# Fitting a helical minibinder to a DUF5666 domain

The starting design was a helical minibinder of 65 residues, resting against the strands and neighboring loops of its target, a DUF5666 domain-containing protein from Nonomuraea. All structures and binding outcomes described here came from computation, and none was measured.

Target sequence, possibly one domain of the full protein: MSTPTRRSLRIGVLALTGTILLALTPTAPALAANTIAVNSAKKKDDTTILINVTFTCDADGPNAIQGIALKDRPNYATAVAGPITCDGKGKNANVPAKLVKGAVLNVGDQVAVQAELVRVENKKIVQRYGKARKQLTVEQAPQPSPSPSPTPTAG

Starting binder: LEKEIEKVLKEKYKDPKGYKAHKLIFQQNKDEFSEEDMEKILKIIKSAKKMDPFEFISLIHQYKN

Backbone model:
């Protein structure tokens, strides 16, 4: 009567859904789903918007993040930043999106931001995984000596 | 080749607003594409469903590097 499969239960998951098939191991869960979230967009300089993201990914999947910050045409910035470390743990990174030719993005602009976990091989995106989009206001990137009382946006 | 891409965009994005948006994104970046890359872009936009601006930007910048 050995312990058939007691172990998998320890995961505290729901193996419970329906049948053993489903409970198959799990079944479920893309345990380490390749996930990404967009946190902020900050202007680093005249050509670069830092897109801050939080992500989790597994080895053998994604190896880079494609970021896009779009105010309107022609005003957008993009980058593919890598290599990223995928070991199943949550991580934070800045994607340094470069403004395309003729584009202008300023602090205070409303932008739609997308970030996507991708796999790059031979300088090409060959696979895409998780993505997120968020509307953000472009912020000022941190400065060495922030003003003690930044001017509040009367908001 | 660029004119063929614009024709396909016009046919695929029949609303003037969608056509104009995608055309401007393409024109803003066309100088960075080789003829070979433009042929690849043309084939993809012919066969794909409509793309929103993010998907189109993502596609175009996939072929730049």
């Amino acid at each position: 009567m050995s312990t058939p499969t007691r172990r998998s239960l320890r995961i505290g998951v729901l193996a419970l859904t329906g049948t053993i098939l489903l409970a198959l191991t799990p079944t479920a869960p893309a345990l380490a789903a390749n996930t990404i979230a967009v946190n902020s967009a900050k202007k680093k300089d005249d050509t670069t918007i830092l897109i801050n993201v939080t992500f989790t990914c597994d080895a053998d999947g994604p190896n880079a993040i494609q970021g896009i910050a779009l105010k309107d045409r022609p005003n957008y910035a993009t980058a593919v930043a890598g290599p990223i470390t995928c070991d199943g743990k949550g991580k934070n990174a800045n994607v340094p999106a470069k403004l395309v030719k003729g584009a202008v993005l300023n602090v205070g602009d409303q932008v739609a931001v997308q970030a996507e976990l991708v796999r790059v091989e031979n300088k090409k995106i060959v696979q895409r995984y998780g993505k997120a989009r968020k509307q953000l206001t472009v912020e000022q990137a941190p400065q060495p000596s922030p003003s003690p009382s930044p001017t509040p946006t009367a908001g | 080749l660029e004119k063929e891409i614009e024709k396909v965009l016009k046919e695929k994005y029949k609303d003037p607003k969608g056509y104009k948006a995608h055309k401007l994104i393409f024109q803003q970046n066309k100088d960075e594409f080789s003829e070979e890359d433009m042929e690849k872009i043309l084939k993809i936009i012919k066969s794909a469903k409509k793309m929103d601006p993010f998907e189109f930007i993502s596609l175009i910048h996939q072929y730049k590097n």

The binder's helix 4 lay across the strands, with Phe54 in a largely hydrophobic patch and Ile57, Ser58, His61 and Gln62 extending the interface. Just before that helix, the binder's Asp52 paired with the target's Arg133. Helix 2 supplied Ala21, Ile25, Gln28 and Asn29, which met the target around Arg73, Pro74 and Tyr76.

A script chose the mutations, all in the binder. Each mutant was built on the current lead, the best design up to that point, and compared with it.

## The polar contacts of helices 2 and 4

Q28Y+S58L changed two hydrogen-bonding residues. Gln28 had bonded to the target backbone at Pro74 and Lys101 while resting against Pro74 and Val100, and Ser58 had bonded to the target's Gln66 and Arg128. Binding with Q28Y+S58L was predicted to worsen, and the mutant could not be placed reliably on the target. Leucine's side chain cannot hydrogen-bond and tyrosine is bulkier than glutamine, so either change could have been responsible.

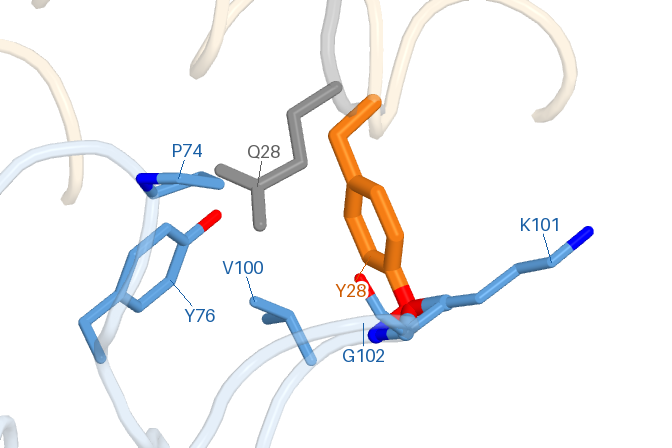
Q28Y near the target's Pro74, Val100 and Lys101, with the old side chain in gray, the new one in orange and target residues in blue. Each close-up shows one of several predicted models, with close polar atoms joined by dashes; the discussion ignores those that don't recur across predictions.

In L24M+Q62N, the outgoing Leu24 had only grazed the target's Arg73, while Gln62 had leaned on its Ile125 and hydrogen-bonded to its Arg128. This variant was a keeper, predicted to bind better, and became the current lead. Met24 settled against Arg73. Asn62 gave up Arg128 but lay against the target's Lys124 and Ile125, bonding to the backbone of Ile125 and, through its own backbone, to Lys124. The shorter amide may have suited that strand, though methionine could also have contributed.

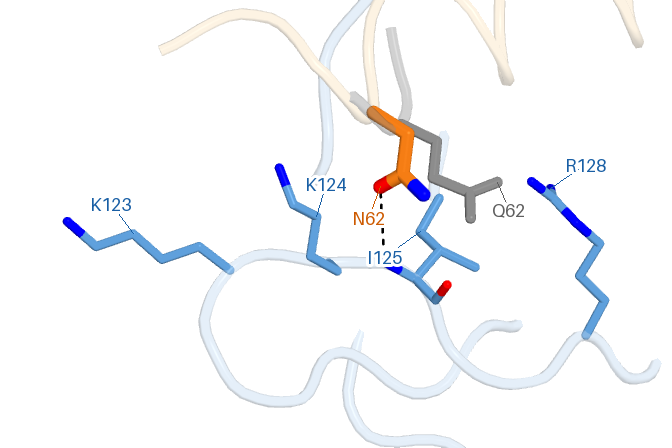
Q62N beside the target's Lys124, Ile125 and Arg128.

Q28S+I57L altered Gln28, which touched the target's Pro74 and bonded to its backbone, and Ile57, which sat against the target's Ile68 and Tyr76. When the pair was evaluated for binding, the computed call was unfavorable. Leu57 kept the same partners, whereas Ser28 had no lasting contact. Serine was probably too short to reach the loop, although leucine's different branching may also have mattered.

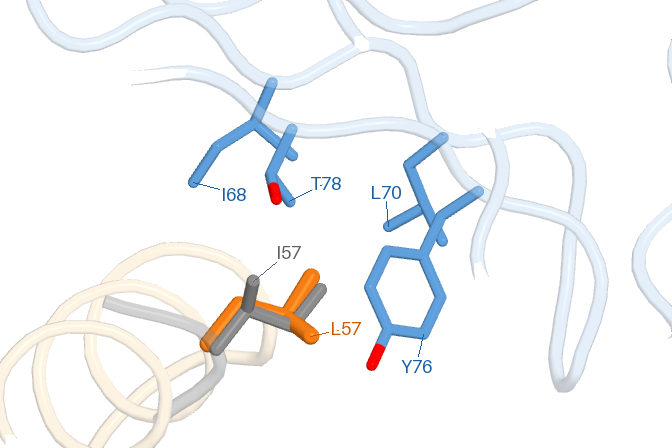
I57L with the target's Ile68, Leu70 and Tyr76.

N62Y replaced only the asparagine lying along the target's Lys124 and Ile125. It was predicted to be unfavorable for binding, and no dependable bound structure emerged. An aromatic ring probably could not reproduce a small amide's close approach to the target backbone.

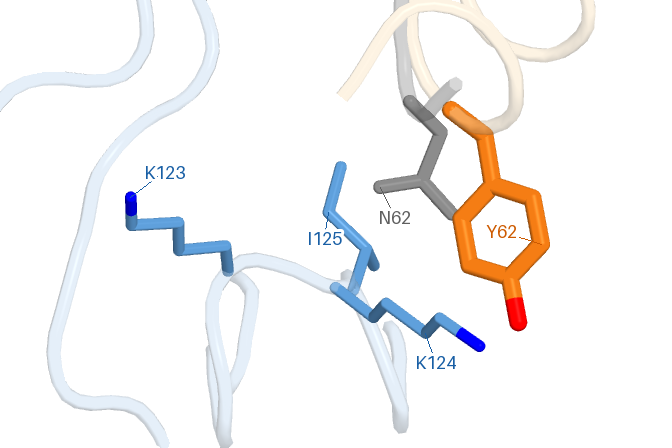
N62Y next to the target's Lys123, Lys124 and Ile125.

S58Y+Y63D exchanged Ser58, the partner of the target's Gln66 and Arg128, and Tyr63, which brushed its Lys124. The variant lost a great deal of predicted affinity, and its position on the target was uncertain. Tyrosine may have crowded a site suited to serine, but the new charge at position 63 was another possible cause.

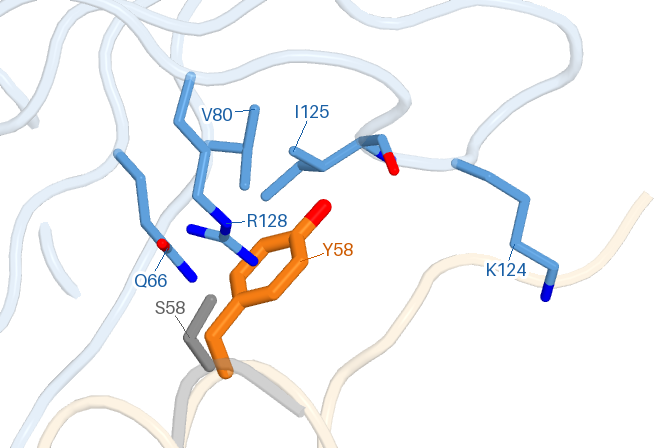
S58Y, with the mutant laid onto the earlier design's pose, near the target's Gln66 and Arg128.

## Around the target's Tyr76 and Arg133

N29S+I57S shortened two neighbors of the target's Tyr76. Asn29 had hydrogen-bonded to it, and Ile57 had pressed against both it and the target's Ile68. What the pair did, basically, was sharply reduce predicted binding. No trustworthy complex was available to inspect, but the two serines plausibly removed polar reach and hydrophobic cover from the same patch.

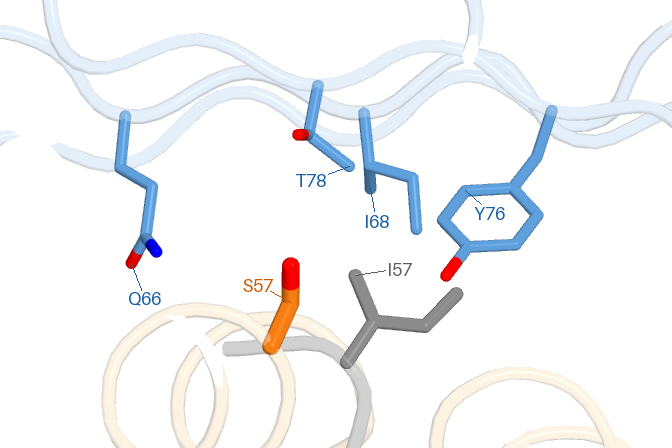
I57S facing the target's Ile68, Tyr76 and Thr78.

D52S changed the loop aspartate that formed a salt bridge with the target's Arg133. Modelled binding with D52S worsened, leaving no clear docking arrangement. Serine carries no charge to complement arginine, so loss of the salt bridge was the likely cost.

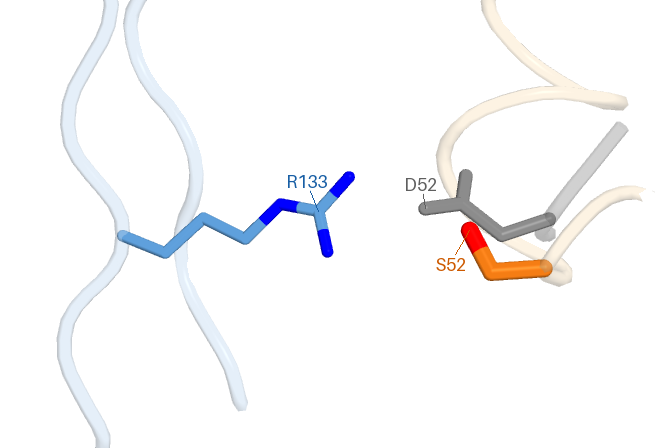
D52S and the target's Arg133.

D52N+I57F changed that same partner of Arg133, along with the isoleucine resting on the target's Ile68 and Tyr76. This variant was one to drop, expected to bind far worse, and its contacts could not be established. Asparagine keeps roughly the shape of aspartate without the charge, while phenylalanine needs more room than isoleucine. Weaker attraction and crowding may have acted together.

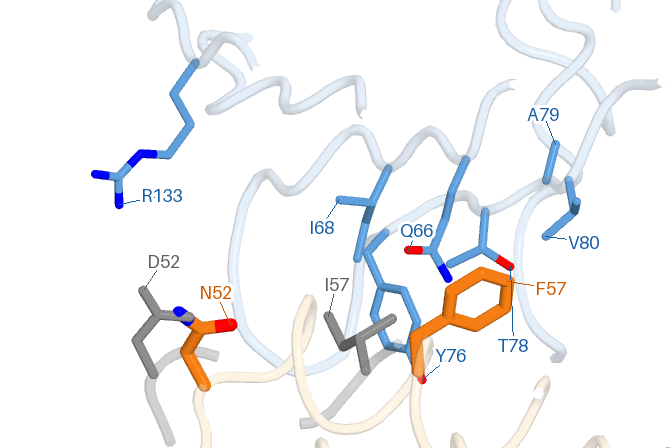
D52N+I57F with the target's Ile68, Tyr76 and Arg133.

## The end of helix 4 and positions outside the interface

N62L+Y63F removed polar groups from Asn62, which bonded along the target's Lys124 and Ile125, and Tyr63, which skimmed Lys124. On evaluation, the predicted effect on binding was unfavorable. The mutant had no well-defined placement. Leucine is close to asparagine in size, so the missing amide was a reasonable suspect, though the lost tyrosine hydroxyl could not be excluded.

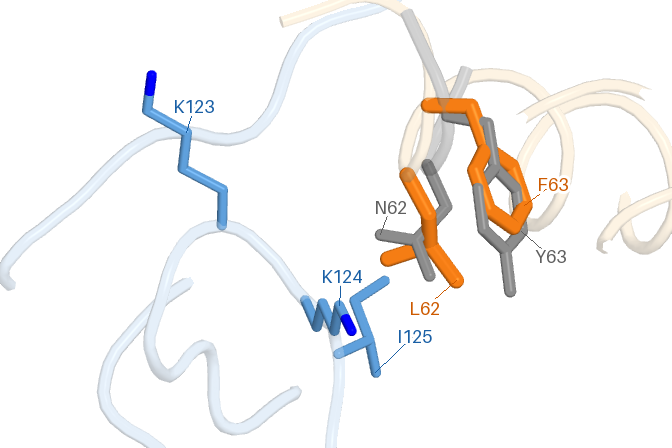
N62L+Y63F alongside the target's Lys123, Lys124 and Ile125.

F33I changed a binder loop residue that had no regular contact with the target. It was computed to be favorable for binding and joined L24M+Q62N in the current lead. Ile33 also stayed off the target, and the binder's Ile25 lost its contact with the target's Arg73. The contacts did not explain the gain.

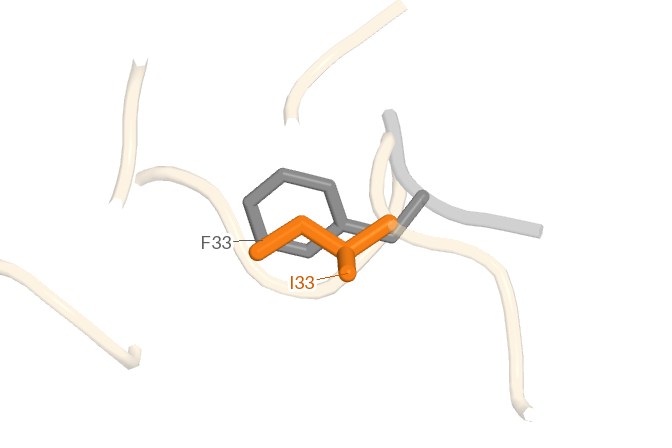
F33I, with no target residue near enough to be drawn.

Y63W enlarged the aromatic residue that lightly touched the target's Lys124. The variant suffered a large loss of predicted affinity. Trp63 lay against Lys124, and the binder's Ile25 and Ile57 gained contact with the target's Arg73 and Leu70, respectively. However, the backbone of Asn62 lost its hydrogen bond to Lys124. The larger ring may have shifted the helix end in a way that extra packing could not repay.

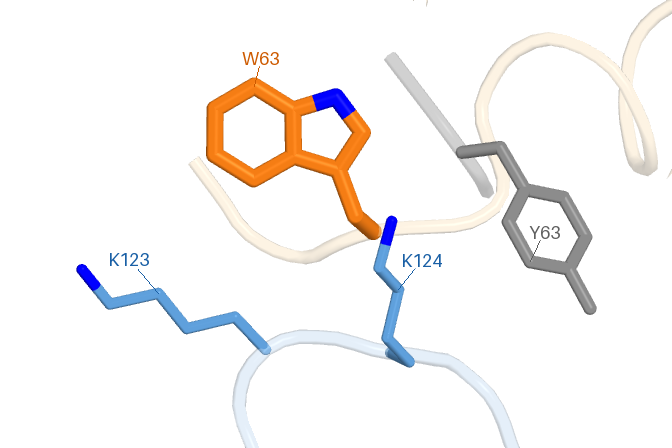
Y63W, with the old binder laid onto the new pose, by the target's Lys123 and Lys124.

K7R+G18I altered Lys7 in helix 1 and Gly18 in helix 2, neither in sustained contact with the target. What these mutations did was boost predicted binding, and both were carried forward. The new residues made no sustained contact either. Glycine favors helices poorly, so replacing it may have steadied helix 2, but neither mutation was tested alone.

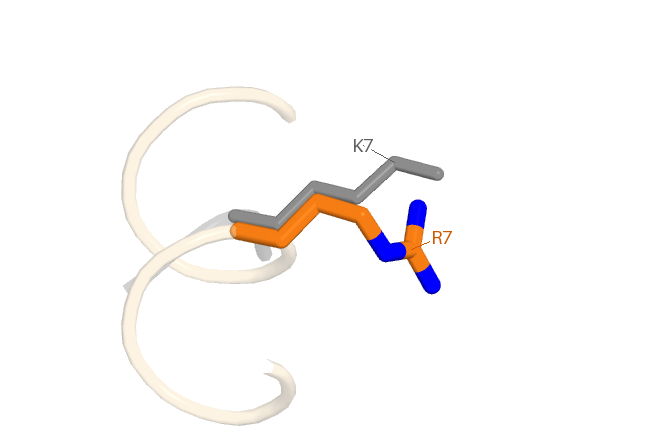
K7R, with no target residue within drawing distance.

## The hydrophobic patch under Phe54

I25P+F54W replaced Ile25, by then resting on the target's Tyr76, and Phe54, nestled among its Ile68, Leu70, Ala112, Val113, Gln114 and Arg133. Predicted binding with this pair worsened greatly, and no convincing bound arrangement was found. Proline tends to break helices and tryptophan may have overfilled the patch, so either could have done the damage.

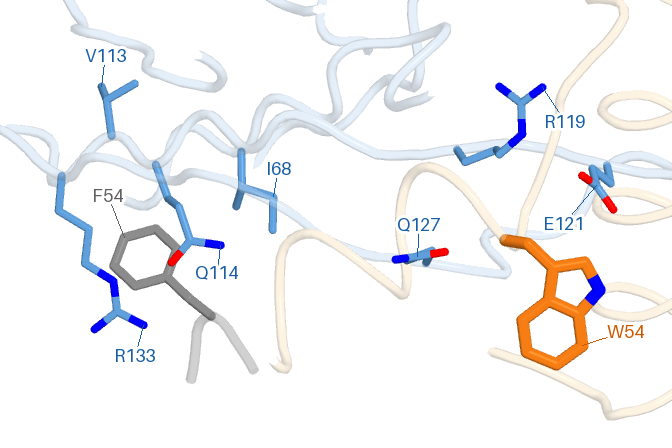
F54W, with the mutant laid onto the earlier design's pose, among the target's Ile68, Val113, Gln114 and Arg133.

F54V+E55A shrank that same phenylalanine and its neighbor Glu55, which only just reached the target's Lys131 and Arg133. The variant was dropped, with far worse computed binding. Val54 kept the target's Ile68, Leu70, Gln114 and Arg133 but missed Ala112 and Val113, and Ala55 merely grazed Arg133. Elsewhere, Ile57 gained the target's Leu70 and Ile25 lost its hold on Tyr76. Valine probably left part of the patch unfilled.

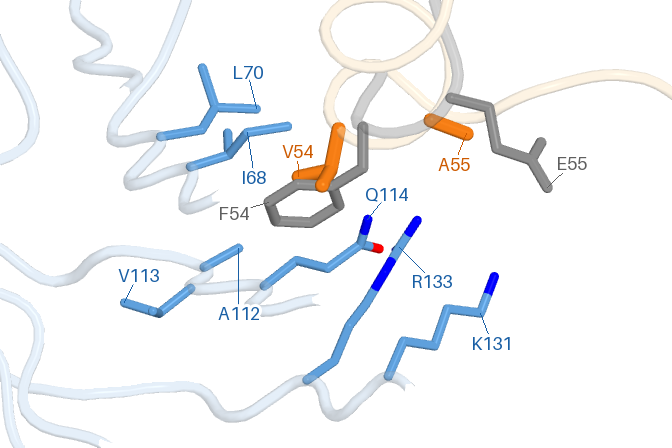
F54V+E55A with the target's Ala112, Val113, Lys131 and Arg133.

D37L+F54V combined the same change in the patch with one at Asp37, a helix 3 residue without a stable target partner. The computed verdict on binding was strongly unfavorable. Leu37 brushed the target's Lys124 and Ile57 reached its Leu70, but Val54 again missed Ala112 and Val113. Two large losses sharing F54V pointed toward the missing ring, although neither mutant isolated it.

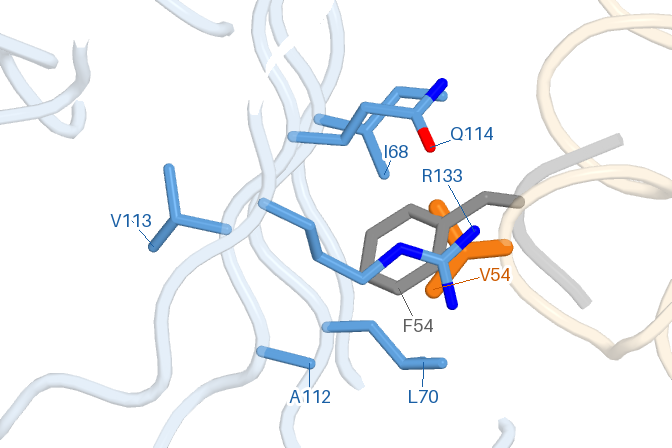
F54V amid the target's Ile68, Leu70, Ala112 and Val113.

## The rim of the interface

A21K+D37N changed Ala21, which sat against the target's Arg73, and Asp37, which had no steady partner. The pair was predicted to be favorable for binding and entered the current lead. Neither Lys21 nor Asn37 held a target contact, while Ile57 gained the target's Leu70. That contact had also appeared in much poorer mutants, so the reason for the improvement remained unclear.

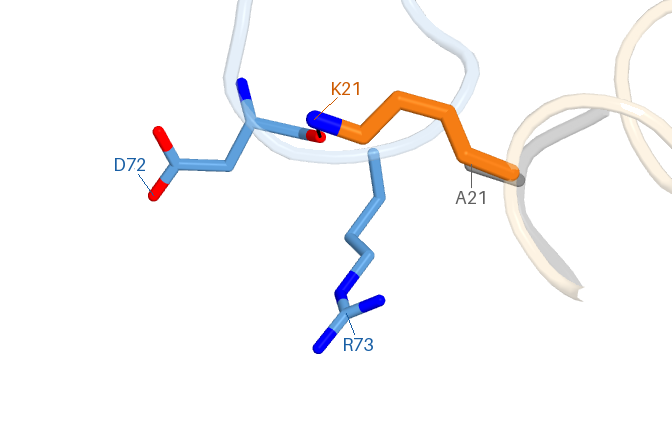
A21K near the target's Asp72 and Arg73.

H61E+N62Q altered adjacent residues. His61 had hydrogen-bonded to the target's Tyr76 and leaned on Tyr76 and Thr78, while Asn62 had touched its Lys124 and Ile125 and bonded to the Ile125 backbone. The variant lost predicted affinity. Both hydrogen bonds survived, but Glu61 packed only against Thr78, and Gln62 only against Ile125. The fit of the histidine ring, the shorter amide or both seemed to matter beyond hydrogen bonding.

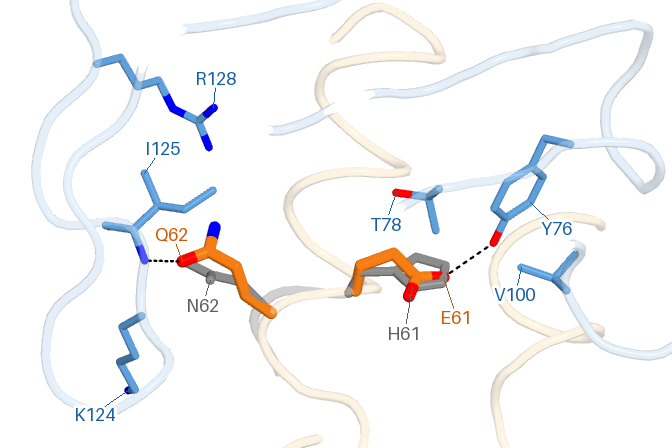
H61E+N62Q with the target's Tyr76, Thr78, Lys124 and Ile125.

## The whole interface

The best design carried K7R+G18I+A21K+L24M+F33I+D37N+Q62N. It was predicted to bind far better than the start, with a confidently modelled interface. Among the changed residues, only Met24, now against the target's Pro74, and Asn62 made steady contact.

Final binder: LEKEIERVLKEKYKDPKIYKKHKMIFQQNKDEISEENMEKILKIIKSAKKMDPFEFISLIHNYKN

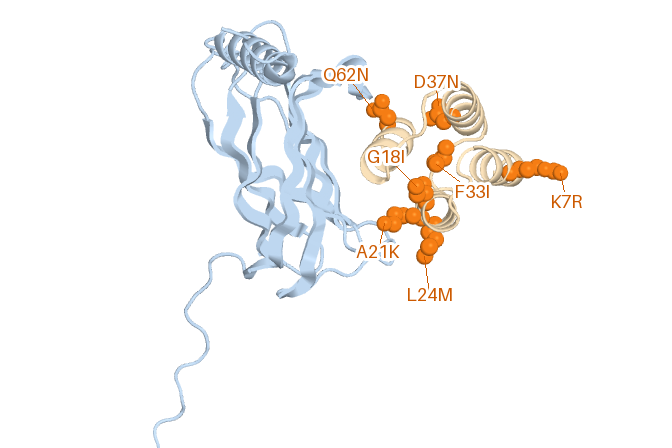
The final complex, with the target in pale blue, the binder in pale orange and side chains that differ from the start as orange spheres.

The predictions favored a closely fitted hydrophobic center: phenylalanine at binder position 54, spanning the target's patch from Ile68 and Leu70 to Ala112 and Val113, and isoleucine at 57 against Ile68, Leu70 and Tyr76. The binder's Met24 and Ile25 extended this nonpolar surface to the target's Pro74 and Tyr76.

Around that center, they favored a negative charge at 52 for the target's Arg133, a small hydroxyl at 58 for its Gln66 and Arg128, and a short amide at 62 for its Ile125 backbone. A longer amide at 28 reached the target's Pro74 backbone, while asparagine at 29 and histidine at 61 hydrogen-bonded to its Tyr76.

Single mutations gave the clearest warnings, against serine at 52, tyrosine at 62 and tryptophan at 63. Paired mutations argued less directly against resizing 28, 54 or 57, adding bulk at 58 or putting proline in helix 2. Overall, the predictions favored preserving the center and its polar partners while varying the rim and positions away from the target.